The target is single-stranded DNA-binding protein.

Target sequence: MRGVNKVILVGTLGRDPETKTFPSGGSVTQFSIATSESWKDKNTGEPREETEWHRIVLNNRLGEVAQQYLKKGSKVYIEGSLRTRKWTDKEGVERYSTEVRGDSMQMLDSKGQSNSSGQNDYEPYAAAPQNNQAKSSSNNAPVQSSYSAGDLDDDLPF

Starting binder: SEEFSDEQFEEGQFFFYYYVEMTYGDGGFVFNEEFRRVLREFFEKDFSEEQFERFIEIMEKYYYPQ

Folding the sequences together gives this model.
Amino acid sequence: MRGVNKVILVGTLGRDPETKTFPSGGSVTQFSIATSESWKDKNTGEPREETEWHRIVLNNRLGEVAQQYLKKGSKVYIEGSLRTRKWTDKEGVERYSTEVRGDSMQMLDSKGQSNSSGQNDYEPYAAAPQNNQAKSSSNNAPVQSSYSAGDLDDDLPF
Amino acid sequence: SEEFSDEQFEEGQFFFYYYVEMTYGDGGFVFNEEFRRVLREFFEKDFSEEQFERFIEIMEKYYYPQ
Repeated sequence: MRGVNKVILVGTLGRDPETKTFPSGGSVTQFSIATSESWKDKNTGEPREETEWHRIVLNNRLGEVAQQYLKKGSKVYIEGSLRTRKWTDKEGVERYSTEVRGDSMQMLDSKGQSNSSGQNDYEPYAAAPQNNQAKSSSNNAPVQSSYSAGDLDDDLPF
Repeated sequence: SEEFSDEQFEEGQFFFYYYVEMTYGDGGFVFNEEFRRVLREFFEKDFSEEQFERFIEIMEKYYYPQ
């Protein structure tokens, strides 16, 4: 049986991406993103929060785009698969790191970086049609906010 | 001191295995002087000379194929 190995993450970078280019050609980019959950403890009423860090590995062009546009604090959507890598620390102790090999990425708050404000990336669900003025958005090419192996239809594929 | 943090070492090792895989694949890799010289250049911005020598010594001691 083949199974499914799929990870979907939305998180925030803890530091800038790091890219290395190999003499043989090709490149690899890595960074970590944080995901957090918060809730109230039902017994005590205390606010609770848990944060998990995920190491993201992007190859070649996808990684180069991440290097060019993402920085500490950027919010990103990642799809990929889990990989566990064995490594040995400085003292010779074997350790394991779980990584997400990314195969697609969407930047969630990096579009334009320019003064292009107010573009709504979500469709409002409210159904209150009125004689509303058509609101035009910017005409010039903003930076593409999602990248994948050939899918550019990221505007609510509902 | 030539110490590096656990994070610095782990990141170095991550790139080390990727470099070996991308450059040599599944054959021909050995820890010889040519490999060390090329790898020193690859890590030039990541490690001081002393850190690199310690890093590569540790990697040679504990390396195994992935």

All structures and binding outcomes here are computed predictions, and experiments might show otherwise.

## Design 1

The F15W + Y18Q variant seems, by prediction, to bind more strongly than the starting binder. In helix 1, W15 keeps the old ring's contacts with target E18, K20, V28 and Q30 and also reaches F22. Binder Q18 stays against target F22 but leaves V28. The broader tryptophan ring may explain the gain, though neither mutation is tested alone. This variant becomes the reference, the best design so far and the base for further mutations.

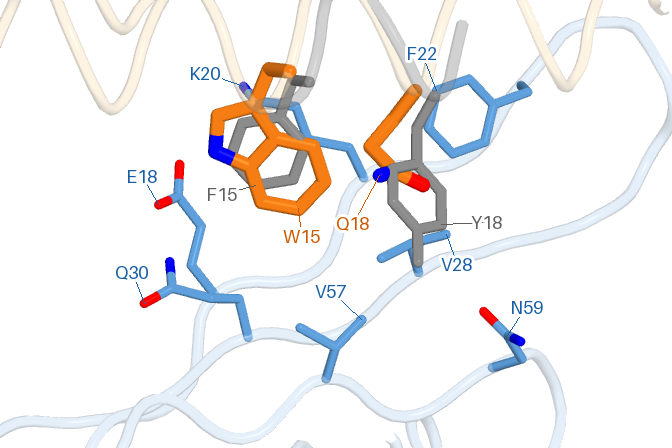
F15W + Y18Q near target E18, K20, F22, V28 and Q30, with old side chains gray, new ones orange and target residues blue. In every panel, a dashed line is a polar contact in that particular model; the text counts only contacts that most of the models share.

## Design 2

Computationally, the binder carrying E10Y + E11D binds comparably to the reference. In helix 1, Y10 gives up salt bridges to target R55 and R85, but replaces a like-charge encounter with E99 by a hydrogen bond. Binder D11 gains salt bridges to target R15 and R55. Gains and losses plausibly cancel, and neither mutation is kept.

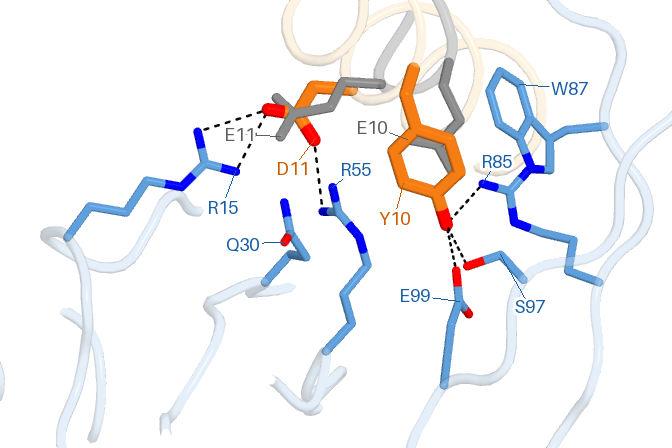
E10Y + E11D among target R15, R55, R85, W87 and E99.

## Design 3

All told, the Q18V + F42R variant is predicted to bind more weakly. Binder V18 adds a contact with target V28. In helix 2, R42 makes hydrogen bonds to target K20 and T21, but loses the phenylalanine's packing against K20 and F22. Those bonds may be poor compensation for nonpolar contact. The reference stands.

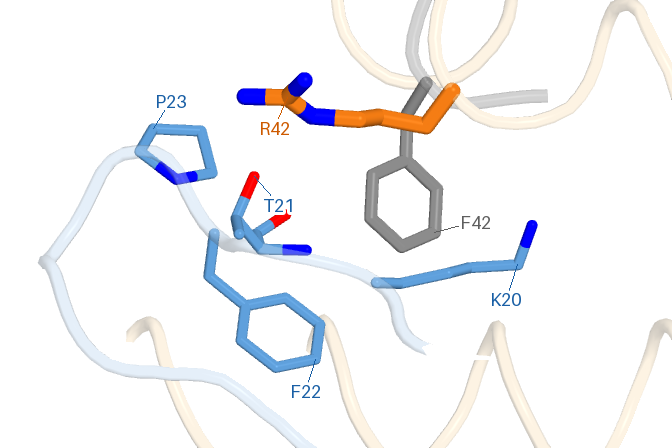
F42R beside target K20, T21, F22 and P23.

## Design 4

Change: F4Q + F9W + Y19N. Predicted hold on the target: far looser. In the reference, binder loop residue F4 rests on target K90, F9 on target W87, D89 and K90, and Y19 on target F22 and P23. The variant cannot be placed reliably, so its new contacts are unknown. Altering three aromatic contacts together may be too disruptive, and the set is dropped.

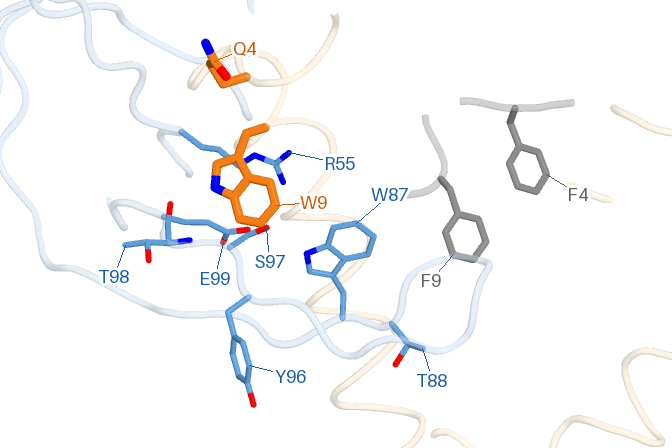
F9W + F4Q, with the variant laid onto the earlier design's pose, near target R55, W87, T88 and Y96.

## Design 5

For W15V + T23Y versus the reference, predicted binding is far worse. No dependable bound arrangement emerges. Valine is probably too small to cover the target patch around K20 and V28 as W15 does, while tyrosine adds bulk where binder T23 only grazes target F22 and P23. Either could be responsible, and neither is kept.

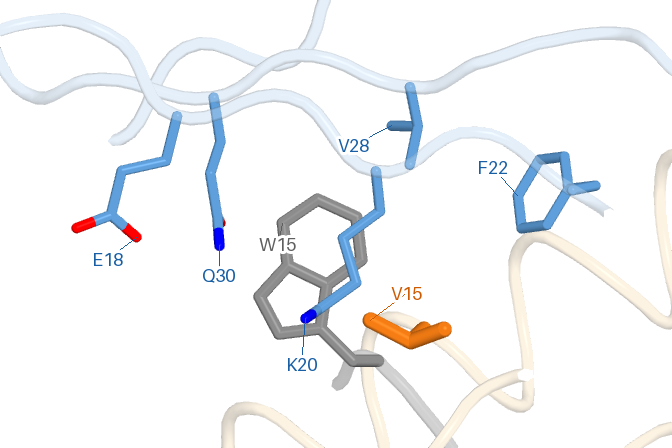
W15V facing target E18, K20, F22, V28 and Q30.

## Design 6

The F14E + Q18R variant appears in the model to bind far less strongly than the reference. Binder F14 lies across target strand residues Q30, V57, R85 and E99. Glutamate trades that coverage for a salt bridge to target R55 and sits near the like-charged E99. Binder R18 pairs with target E99 but approaches the positive R83 and R85. Lost packing and repulsion probably outweigh the new bridges. The reference is unchanged.

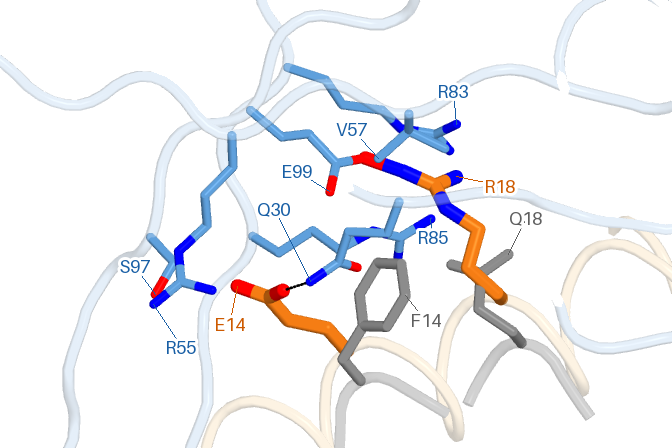
F14E + Q18R among target R55, V57, R83, R85 and E99.

## Design 7

Computationally, the binder carrying F4I + F14V + M22R binds much less favorably than the reference and is set aside. The mutations remove two contacting rings and put a charge where binder M22 lies against target F22 and G26. With no trustworthy placement of the variant, contacts cannot show which change matters most.

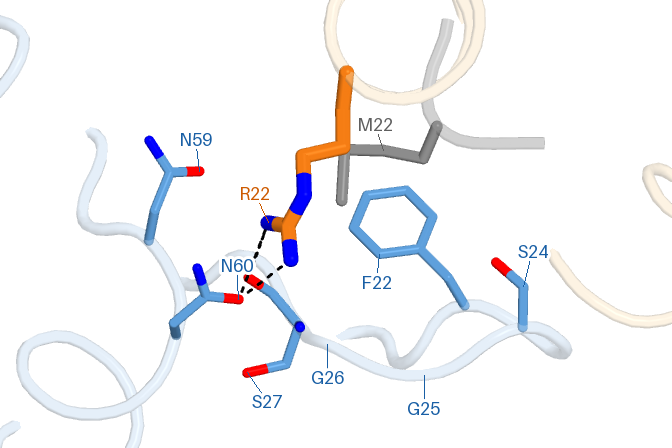
M22R near target F22, S24, G26 and N59.

## Design 8

Overall, the W15M + Y19F variant is expected to bind far more weakly. Binder M15 retains target K20 and V28 but no longer reaches E18, F22 or Q30. Binder F19 keeps target P23 and loses F22. Thinner coverage of this strand surface is a likely cause, though the two effects are not separated. Both mutations are dropped.

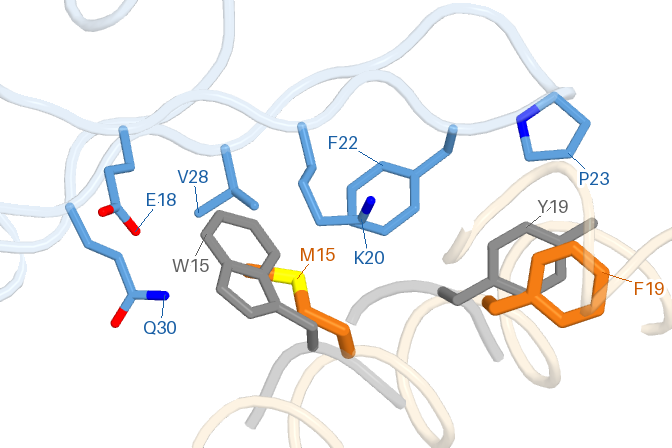
W15M + Y19F beside target K20, F22, P23, V28 and Q30.

## Design 9

Change: E10L + T23I. Modelled grip on the target: looser. Binder L10 still touches target W87 but cannot make glutamate's salt bridges to R55 and R85 or its hydrogen bond to S97. Binder I23 only brushes target S24. Since the hydrogen-bonding tyrosine is tolerated in design 2, position 10 may need suitable polar contacts more than charge itself. The reference holds.

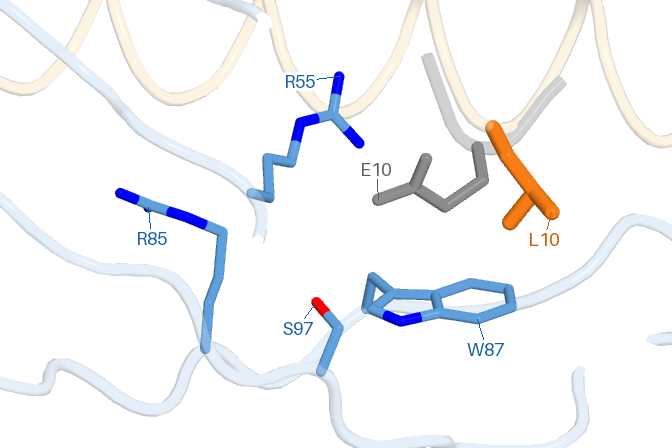
E10L near target R55, R85, W87 and S97.

## Design 10

For F9Y + Y19T against the reference, computed binding is worse. Binder Y9 preserves the ring contacts with target W87, D89 and K90 and adds a hydrogen bond to the T88 backbone. The shorter binder T19 keeps target F22 but loses P23, making it the likelier source of the loss. Neither is carried forward.

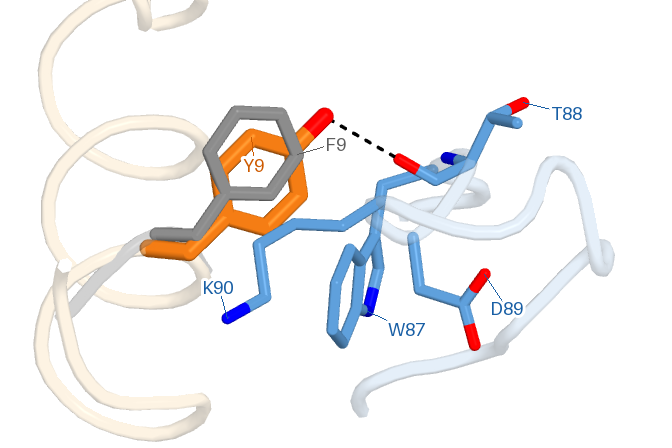
F9Y beside target W87, T88, D89 and K90.

## Design 11

It seems from the prediction that Q18Y + F42M binds more strongly than the reference. The restored binder Y18 lies on target V28 and V57 instead of F22 and hydrogen-bonds to E99, suiting a nonpolar patch with an acidic edge. Binder M42 maintains the packing on target K20 and F22 that arginine loses in design 3. Credit cannot be divided, and both mutations enter the reference.

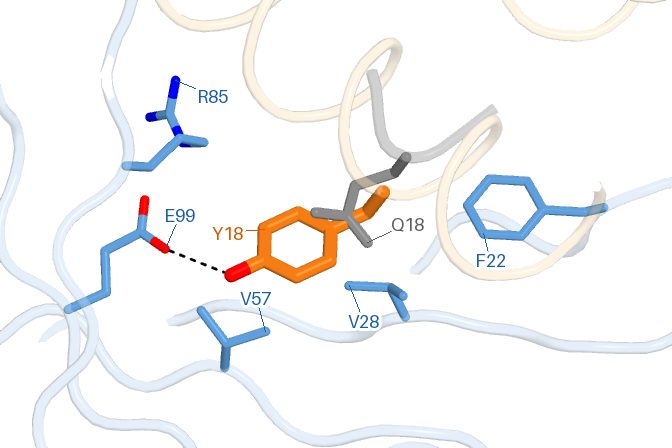
Q18Y among target F22, V28, V57 and E99.

## Design 12

Computationally, the binder carrying E11T + Y18E binds on a par with the reference. Binder T11 loses salt bridges to target R15 and R55 but removes a like charge near target E18. Glutamate at binder position 18 forfeits the hydrogen bond to target E99, yet touches F22 and V28 and pairs with R101. These trades may balance, and the reference stays.

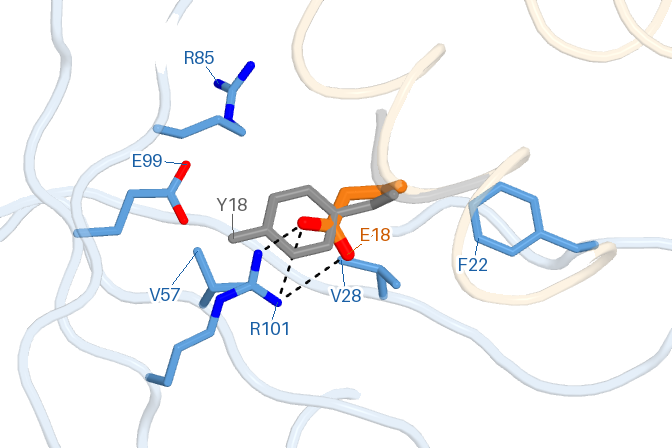
Y18E near target F22, V28, E99 and R101.

## Design 13

All told, the T23Y variant is predicted to bind far more weakly, and it is discarded. Binder T23 makes only glancing contact with target F22 and S24, yet tyrosine leaves no reliable bound structure. There may be too little room for a ring beside this target loop. This mutation could therefore account for design 5, leaving the cost of W15V uncertain.

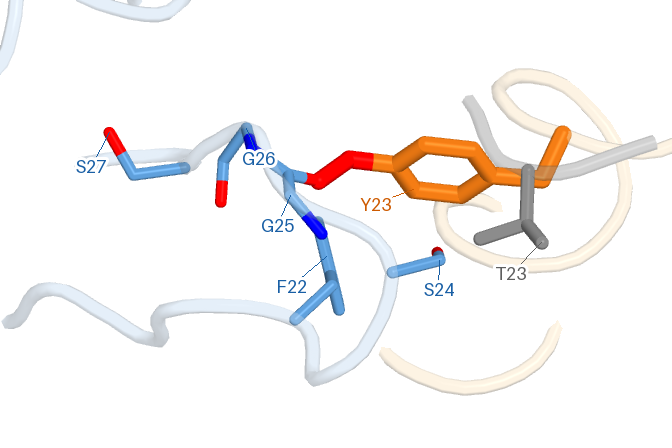
T23Y beside target F22, S24, G25 and G26.

## Design 14

Change: Q13N. Predicted hold on the target: tighter. This helix 1 residue stays against target W87, while its hydrogen bond moves from the T88 backbone to R85. Elsewhere, binder M22 gains contact with target N59, and binder I58 with target K90. The gain belongs to this single mutation, perhaps because the shorter amide lets the helix settle better. N13 joins the reference.

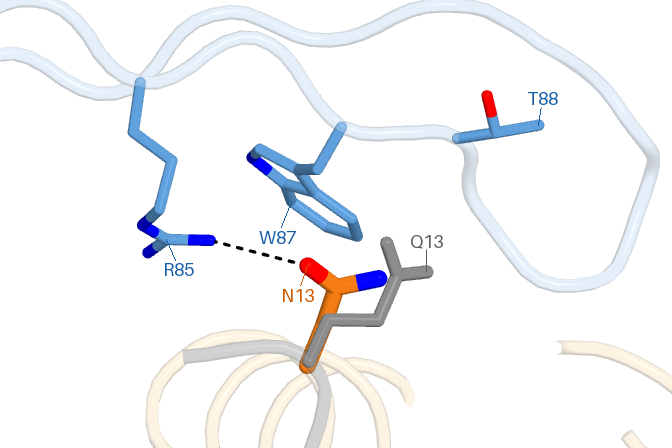
Q13N with target R85, W87 and T88.

## Design 15

For F9Y + Y19M + F43M versus the reference, predicted binding is about equivalent. Binder Y9 again bonds to the target T88 backbone, while M43 in helix 2 loses contact with target K20. Binder M19 reaches both target F22 and P23, unlike threonine in design 10, suggesting that nonpolar reach matters more here than a ring. None of the mutations is retained.

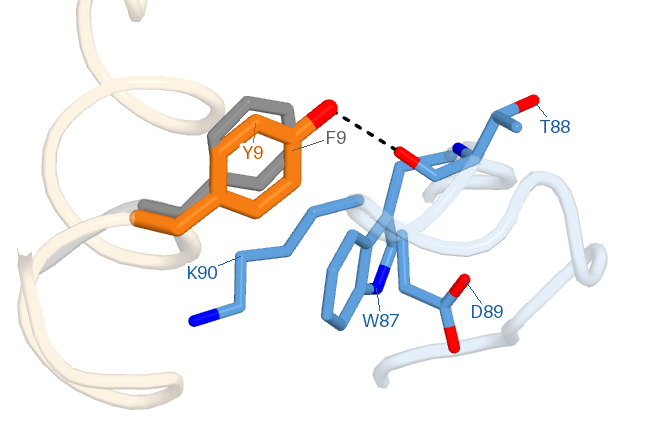
F9Y next to target W87, T88, D89 and K90.

## Design 16

The F14Y + V38Y + M42W variant appears, as modelled, to bind far less strongly than the reference. Binder Y14 hydrogen-bonds to target E99 but leaves V28, Q30 and V57. In helix 2, Y38 keeps target P23, and W42 spreads across target K20, T21, F22 and V28. The added bulk may unseat position 14 from its patch, though no single cause is isolated. The reference stands.

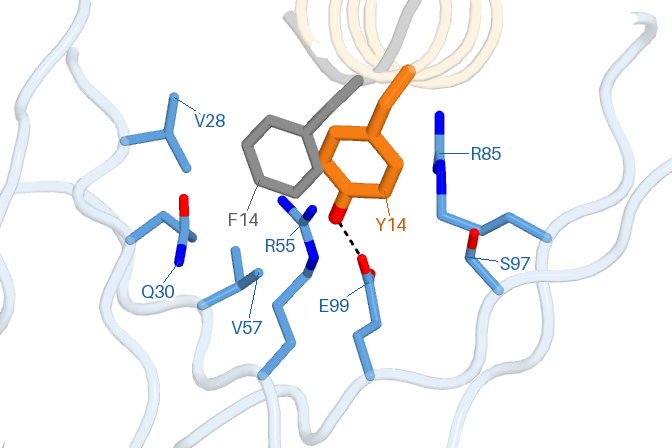
F14Y among target V28, Q30, R55, V57 and E99.

## Design 17

Computationally, the binder carrying F9Q + F14W + M42E binds very unfavorably compared with the reference. Binder W14 keeps most of phenylalanine's contacts, but Q9 loses target K90, as does the salt bridge from binder D6. Binder E42 merely skims the target strand where methionine rests on F22. Poorer packing on both flanks may explain the drop. All three are discarded.

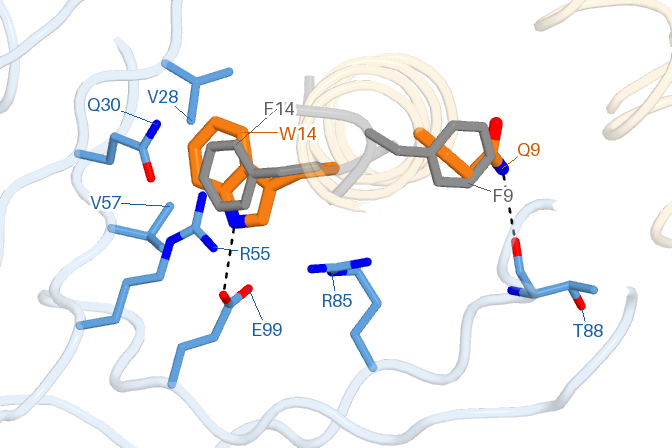
F14W + F9Q near target V28, R55, V57, R85, T88 and E99.

## Design 18

Taken together, F4L + M42I + Y62Q is predicted to strengthen binding, and the variant becomes the reference. Binder L4 swaps packing on target K90 for a backbone hydrogen bond. Binder I42 extends its packing from target F22 to K20 and P23. In helix 3, Q62 leaves target G92 and bonds to the backbones of T88 and D89. Jointly these changes seem to outweigh binder E10's lost salt bridges to target R55 and R85.

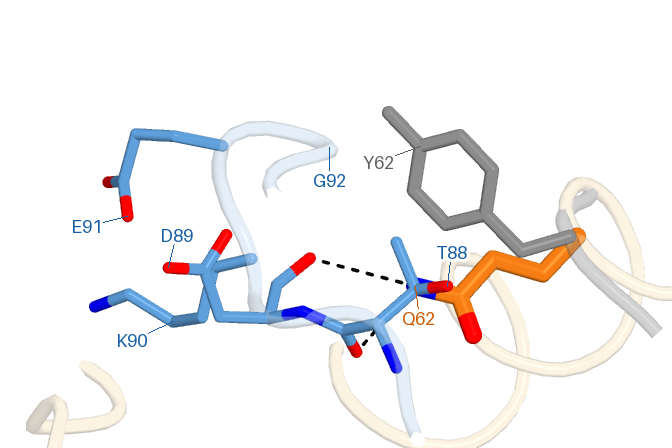
Y62Q beside target T88, D89, K90 and G92.

## Design 19

Change: E10K + E21L + I58F. Computed hold on the target: far looser. The binder shifts, and none of the new side chains keeps a steady contact. Position 10 leaves target W87, position 21 loses its salt bridge to target R101, and position 58 in helix 3 leaves target K90. Removing two acids and adding a lysine probably suits this arginine-rich face poorly. The mutations are not kept.

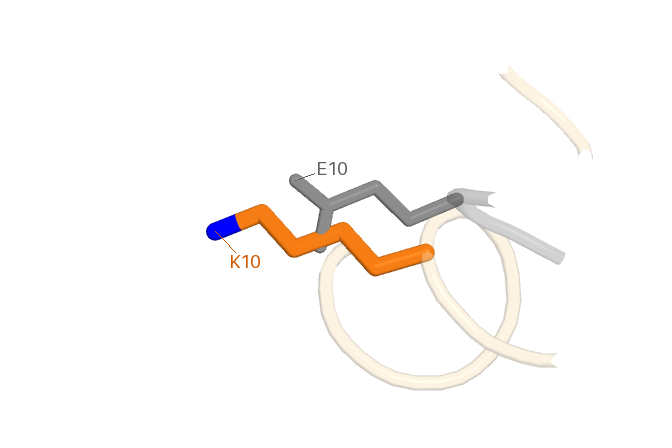
E10K, with the old binder laid onto the new pose and no target residue close enough to draw.

## Best design

Design 18 ranks highest, with far better predicted binding than the start and a confidently modelled interface. Its net mutations are F4L + Q13N + F15W + F42I + Y62Q.

Final binder: SEELSDEQFEEGNFWFYYYVEMTYGDGGFVFNEEFRRVLREIFEKDFSEEQFERFIEIMEKQYYPQ

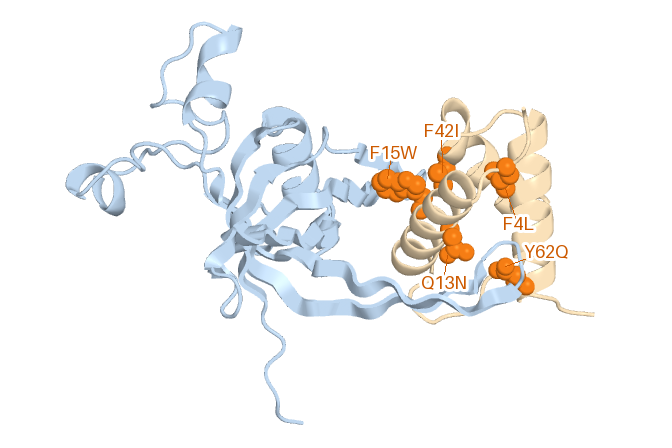
The final complex, with the target pale blue, the binder pale orange and side chains that differ from the start as orange spheres.

## What the target wants

The predictions favor a helix 1 that lays broad rings across the target's strands: F14 on target Q30, R55, V57 and R85, and W15 around target K20 and V28. Every replacement of either fares far worse, although always alongside other mutations. Binder Y18 adds packing and a hydrogen bond to target E99, but that position also accepts glutamate in one combination.

Around target F22 and P23, the models prefer largely nonpolar binder side chains: tyrosine or methionine at 19, methionine at 22, and isoleucine or methionine at 42. Along target R85 to K90, they favor phenylalanine or tyrosine at binder position 9, the short amide N13, and Q62 in company with L4 and I42. Binder acids D6, E21 and D46 pair with target K90, R101 and K20, while the salt bridges from binder positions 10 and 11 appear negotiable.

The clearest thing to avoid is tyrosine at binder position 23, where the small threonine fits. With less certainty, the predictions also disfavor leucine or lysine at 10, smaller side chains at 15, short polar ones at 19, and charges at 14, 22 or 42.